Nanobody design against bacterial arsenate reductase

Target, bacterial arsenate reductase: MPLTVTLYHNNRCSKSRAALSLLQVRGVKTKVVDYLHSPPSFDELQSIFEKLGAESPRVMMRVKDDLYCELGLDNPDLSNDDLLRAVAEHPKLLERPIVVSGDKAAIGRPLENIEALL

Starting nanobody, numbered sequentially along the chain: QVQLQESGGGLVQAGGSLRLSCAASGHISDFFEVGWFRQAPGKEREFVGAIFIKIDVASYADSVKDRFTISRDNAKNTVYLEMNNLKPEDTAVYYCAAEDENSDGDSDGEDAYYWGQGTQVTVSS

All structures and effects on binding described here are a prediction model's plausible estimates, and none was measured.

Round 1 tested Ile55Leu in the binder's CDR2, where isoleucine rested against target Leu22 and Leu111. Predicted binding was essentially unchanged, and the starting design stayed. Leucine touched the same two residues, suggesting that either isomer suited this hydrophobic patch in this pose.

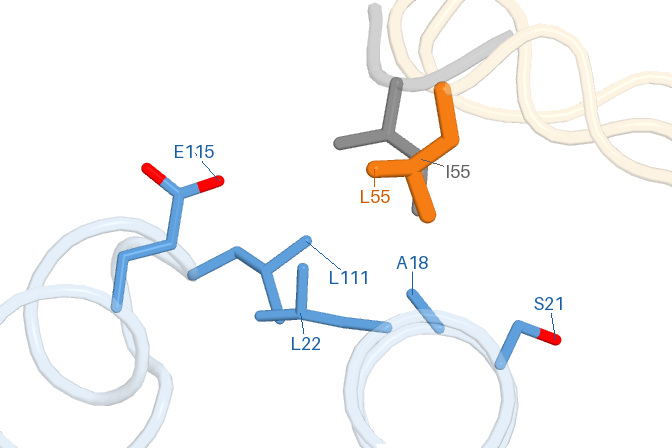
Ile55Leu, with the old side chain in gray, the new one in orange and target residues, including Leu22 and Leu111, in blue. The close-ups each come from a single predicted structure, whose polar contacts are dashed; a bond that most other predictions lack is treated as absent in the text.

Round 2 combined Phe32Trp, Ile55Pro, Asp104Glu and Gly109Asp. Phe32 in CDR1 lay against target Ser14, Lys15 and Ala18, and Ile55 against the two leucines. In CDR3, Asp104 contacted target Lys64 and Arg109, while Gly109 shared a backbone hydrogen bond with target Arg12. The calculation disfavored the set. No reliable pose emerged, so contacts could not explain the result.

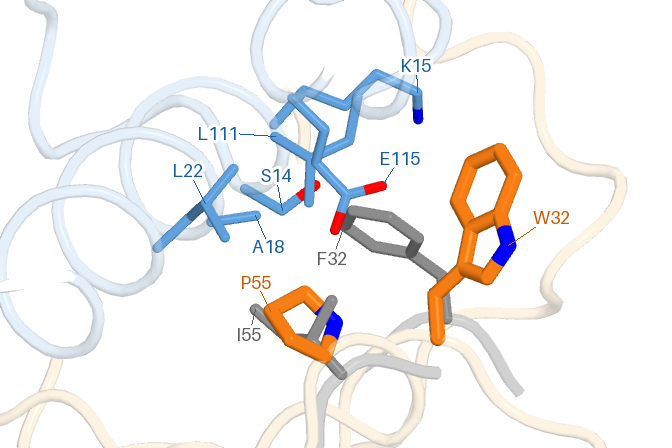
Ile55Pro and Phe32Trp, with target Ser14, Lys15, Ala18, Leu22 and Leu111.

In round 3, Asp104Leu replaced an aspartate that formed a salt bridge with target Lys64 and a backbone hydrogen bond to target Arg109. Expected affinity stayed level, and the mutation was dropped. Leucine leaned on Lys64 and kept the backbone bond, so the charge appeared dispensable here.

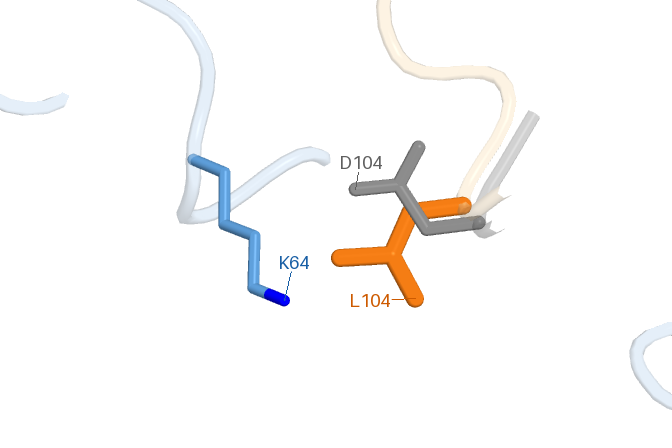
Asp104Leu beside target Lys64.

Round 4 introduced Ser107Tyr in CDR3, where serine only grazed target Arg62 and Arg96. The modelled interface improved, and this became the best design so far. Tyrosine found no consistent partner, but the pose shifted: binder Ser103 gained a backbone hydrogen bond to target Lys15, while contacts including the bridge from Asp104 to target Lys64 were lost. The benefit may have come indirectly, through the shape of the loop.

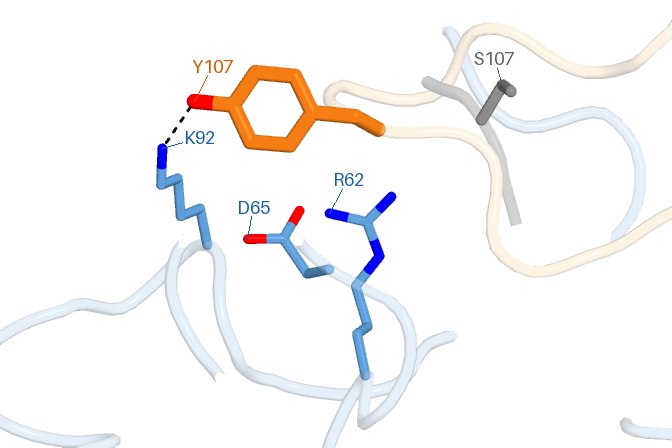
Ser107Tyr, with target Arg62, Asp65 and Lys92.

Round 5 made Glu99Asp, shortening a CDR3 side chain that hydrogen-bonded to target Ser14 and paired with target Lys15. The variant was predicted to bind better and was carried forward. Aspartate kept both interactions, and binder Glu33 now touched Ser14. The shorter acid perhaps let the binder settle closer to this helix.

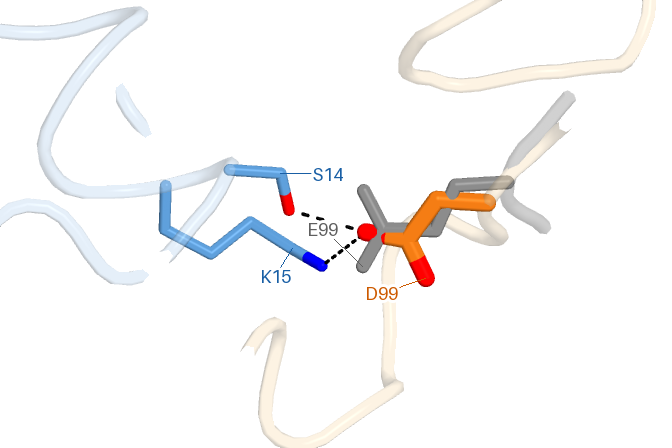
Glu99Asp beside target Ser14 and Lys15.

Round 6 brought together Phe52Val, Val57Thr, Ser103Arg and Asp104Glu. In CDR2, Phe52 covered target Arg17, Ala18 and Ser21, and Val57 met target Val25. Ser103 hydrogen-bonded to target Lys15 and Arg109, and Asp104 by now bridged target Arg62 and Arg96. The combination was expected to reduce affinity and was discarded. Val52 reached only Ala18, Thr57 and Arg103 made marginal contact, and Glu104 paired with Arg109 instead. Thinner packing and an added positive charge near a basic surface could both have contributed.

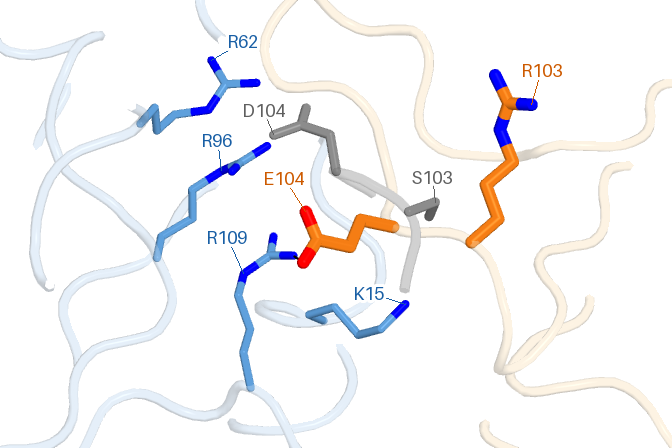
Asp104Glu and Ser103Arg, with target Lys15, Arg62, Arg96 and Arg109.

Round 7 tried Ile55Leu on the updated design, where isoleucine still touched target Leu22 and Leu111. The calculation showed no real preference, so isoleucine remained. Leucine kept both contacts and added target Ser21, apparently to little effect.

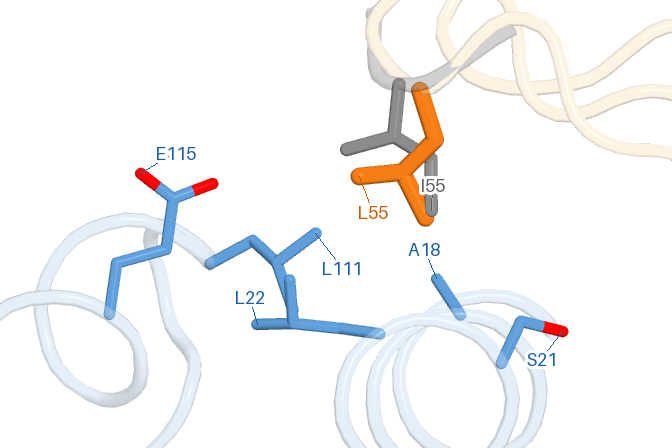
Ile55Leu, with target Ser21, Leu22 and Leu111.

In round 8, Asp100Pro altered a CDR3 residue whose backbone hydrogen-bonded to target Lys15. The modelled interface deteriorated, and aspartate was retained. The bond survived, so the contacts offered no clear explanation. Proline may have constrained the loop, or the lost negative charge may have mattered.

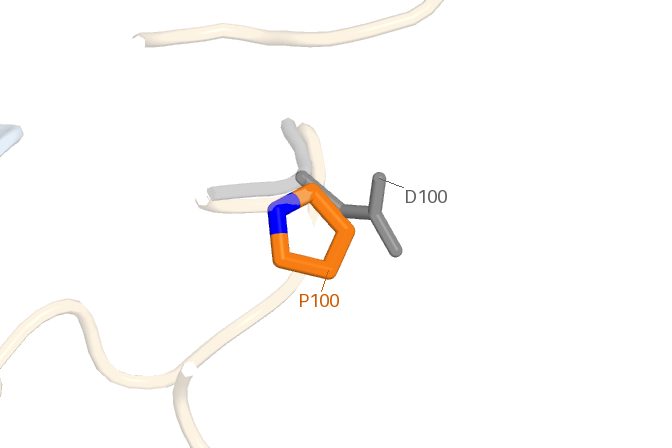
Asp100Pro, with no target residue near enough to be drawn.

Round 9 tested Lys54Arg in CDR2, where lysine formed a salt bridge with target Glu112. Predicted affinity was about the same, and the mutation was not kept. Arginine reached target Glu115 as well as Glu112, but the cost of stripping water from the charges may have offset the extra bridge.

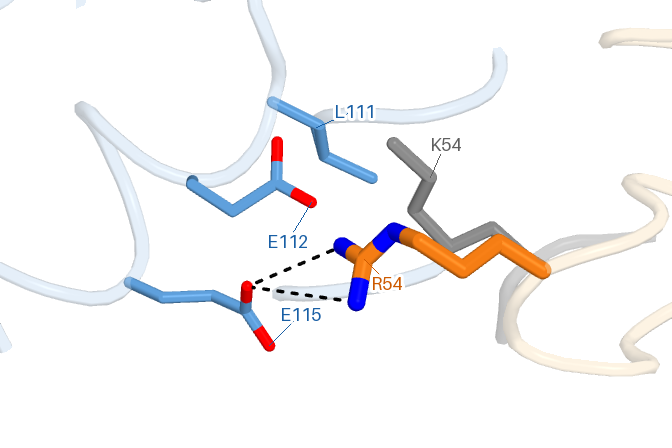
Lys54Arg, with target Leu111, Glu112 and Glu115.

Round 10 combined Phe32Ile, Ser59Asp, Tyr107Thr and Glu110Asp. Phe32 sat on target Ser14, Lys15 and Ala18, Ser59 brushed target Ser21, and Glu110 had no stable partner. Tyr107 by this stage lay against target Arg12 and hydrogen-bonded to it. The variant was predicted to bind far worse and was dropped. It could not be placed with confidence, which left the removal of two aromatic side chains as only a possible cause.

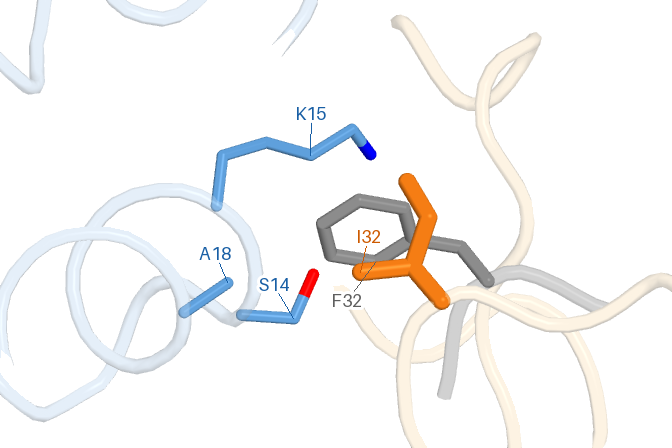
Phe32Ile, with target Ser14, Lys15 and Ala18.

In round 11, Tyr113Lys replaced a CDR3 tyrosine that hydrogen-bonded to target Arg17. Computed binding held steady, leaving the best design so far in place. Lysine made no lasting contact, and bonds elsewhere were both gained and lost, suggesting that the tyrosine's bond was replaceable.

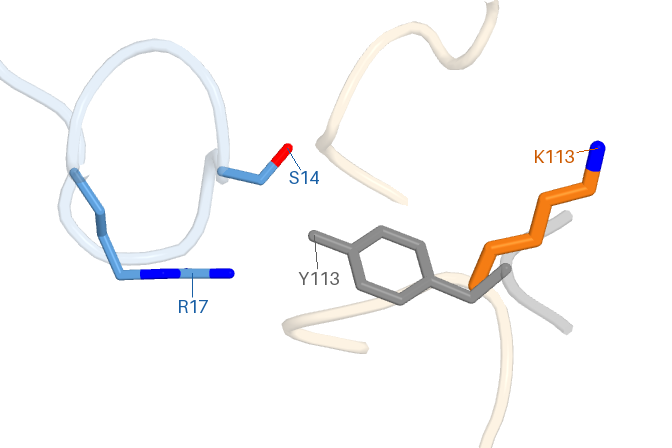
Tyr113Lys, with target Ser14 and Arg17.

Round 12 joined two reversions, Asp99Glu and Tyr107Ser, with Glu110Asp and Tyr113Ala. Asp99 engaged target Ser14 and Lys15, Tyr107 target Arg12, and Tyr113 target Arg17, while Glu110 remained unpaired. The calculation strongly disfavored this set, and it was discarded. None of the new residues made more than a glancing contact, and binder Asp104 lost its bridge to target Arg62. Undoing two earlier gains probably contributed, though no mutation was isolated.

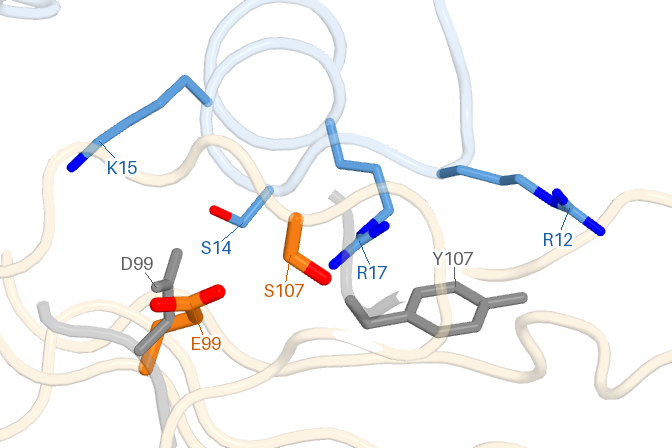
Tyr107Ser and Asp99Glu, with target Arg12, Ser14, Lys15 and Arg17.

Round 13 made Gly105Glu in CDR3, where glycine shared a backbone hydrogen bond with target Ser14. This was expected to reduce affinity sharply, so glycine stayed. Glutamate found no steady partner, the pose moved, and binder Asp100 and Ser103 lost their hydrogen bonds to target Lys15. The loop probably relied on glycine's small size or backbone freedom.

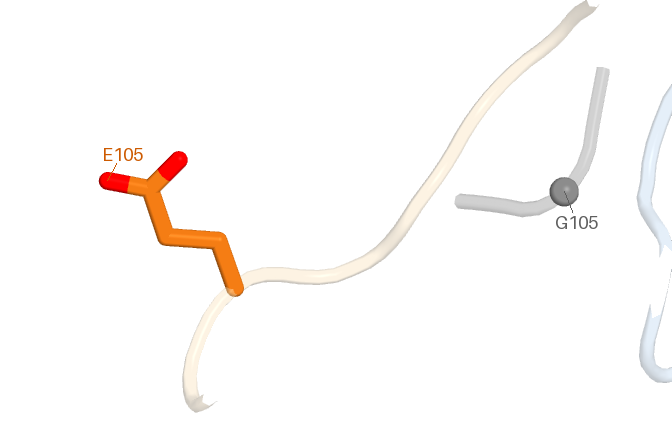
Gly105Glu, with the old binder laid onto the new pose and no target residue near enough to be drawn.

Round 14 combined Glu33Asp, Lys54Arg, Ile55Leu and Ser59Asn. Glu33 in CDR1 touched target Ser14 and paired with target Arg17, Lys54 paired with target Glu112, Ile55 met target Leu22 and Leu111, and Ser59 scarcely reached target Ser21. The modelled interface improved, and all four were carried forward. In a shifted pose, Asp33 kept its predecessor's partners, Arg54 added target Glu115, and Leu55 lay on target Leu22 and Val25. Asn59 touched target Leu20 and hydrogen-bonded to target Ser21 and Gln24. Binder framework residues Arg45 and Phe47 gained contacts with target Arg12 and Asn11, respectively, although Asp99 lost its bridge to target Lys15. Since Lys54Arg and Ile55Leu had each been neutral alone, the gain presumably came from the other mutations or from the combination.

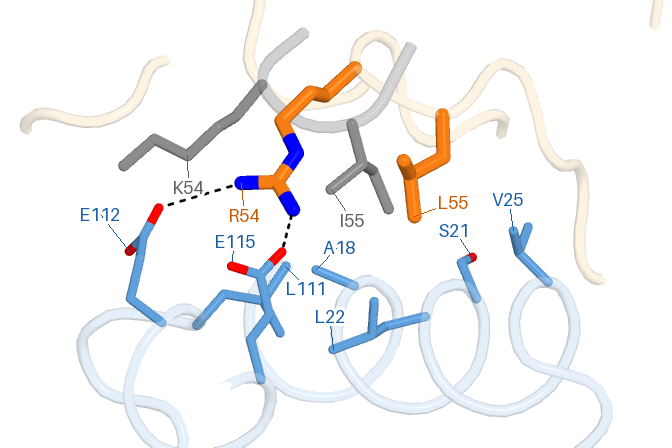
Ile55Leu and Lys54Arg, with target Leu22, Val25, Leu111, Glu112 and Glu115.

Round 15 tested Phe32Tyr, Asp33Arg, Tyr107Phe and Gly109Asp. Phe32 still covered target Ser14, Lys15 and Ala18, and Asp33 paired with target Arg17, whereas Tyr107 and Gly109 now lacked stable contacts. Predicted binding was far worse, and the set was dropped. No dependable pose was available to explain why, though repulsion between the new Arg33 and target Arg17 was plausible.

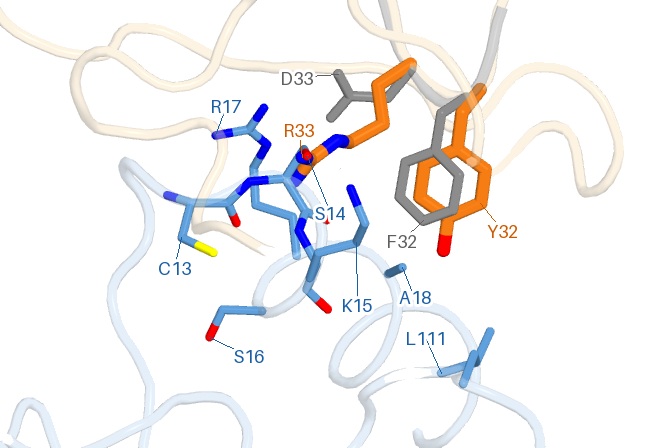
Phe32Tyr and Asp33Arg laid onto the earlier design's pose, with target Ser14, Lys15, Arg17 and Ala18.

In round 16, Val57Gln replaced a valine resting on target Ser21 and Val25. Expected affinity hardly moved, and valine was retained. Glutamine preserved both contacts and hydrogen-bonded to target Gln24. Binder Asp99 regained its bridge to target Lys15 while binder Asp106 lost one to target Arg62, so the changes may have cancelled out.

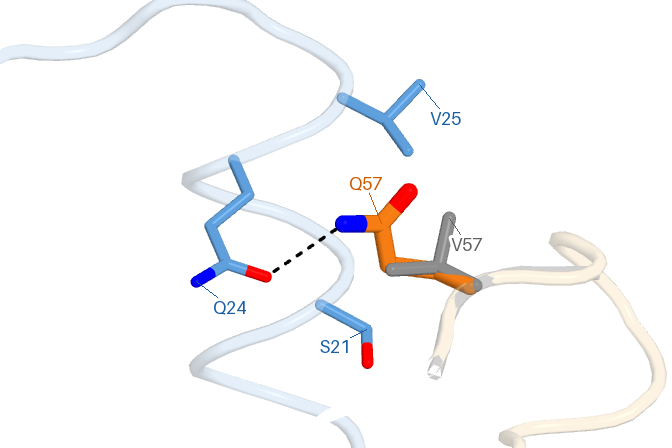
Val57Gln, with target Ser21, Gln24 and Val25.

Round 17 made the reversion Leu55Ile, where leucine touched target Leu22 and Val25. The modelled interface deteriorated greatly, and leucine stayed. Isoleucine reached only Leu22, the pose shifted, and binder Arg45, Ala50 and Phe52 lost contacts with target Arg12, Arg17 and Ser21, respectively. The isomers had been interchangeable in rounds 1 and 7, so leucine's shape seemed to matter only alongside the other round 14 mutations.

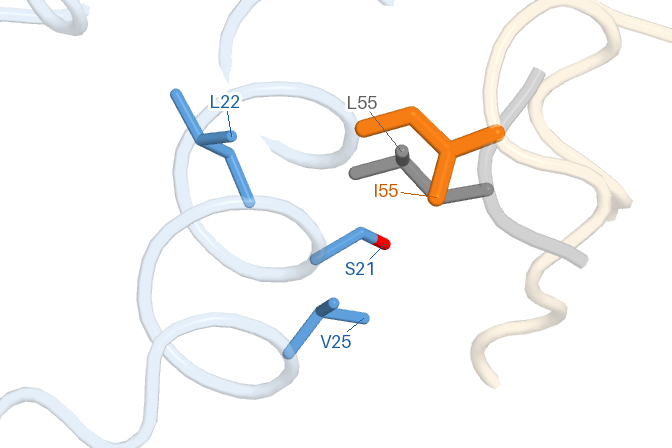
Leu55Ile, with target Ser21, Leu22 and Val25.

The best design overall came from round 14 and carried Glu33Asp, Lys54Arg, Ile55Leu, Ser59Asn, Glu99Asp and Ser107Tyr. It was predicted to bind far better than the starting nanobody, with a confidently modelled interface.

Final sequence: QVQLQESGGGLVQAGGSLRLSCAASGHISDFFDVGWFRQAPGKEREFVGAIFIRLDVANYADSVKDRFTISRDNAKNTVYLEMNNLKPEDTAVYYCAADDENSDGDYDGEDAYYWGQGTQVTVSS

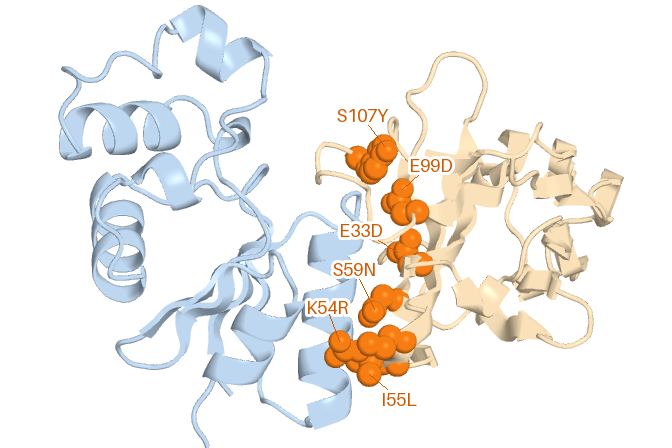
The final complex, with the target in pale blue, the binder in pale orange and the side chains that differ from the start as orange spheres.

Taken together, the predictions favored hydrophobic cover for the target helix running from Ser14 to Val25: aromatic rings at binder positions 32, 47 and 52, and leucine at 55 in the final pose, with either valine or glutamine tolerated at 57. Polar residues flanked this patch. Short acids at binder positions 33 and 99 met target Arg17 and Ser14, Asn59 bonded to target Ser21 and Gln24, and a basic residue at 54 faced target Glu112 and Glu115.

Against the target's basic loops, the favored design presented an acidic CDR3, with Asp104, Asp106 and Glu110 meeting target Lys64, Arg62 and Arg12, although the charge at 104 was dispensable in the starting pose. Glycine at 105 and tyrosine at 107 were preferred, probably for their effect on loop shape. The calculations argued against proline at 100, glutamate at 105 and, in the final design, isoleucine at 55. Less certainly, since these changes came only in groups, they also argued against replacing binder Phe32 or Phe52 and against arginine at 33 or 103.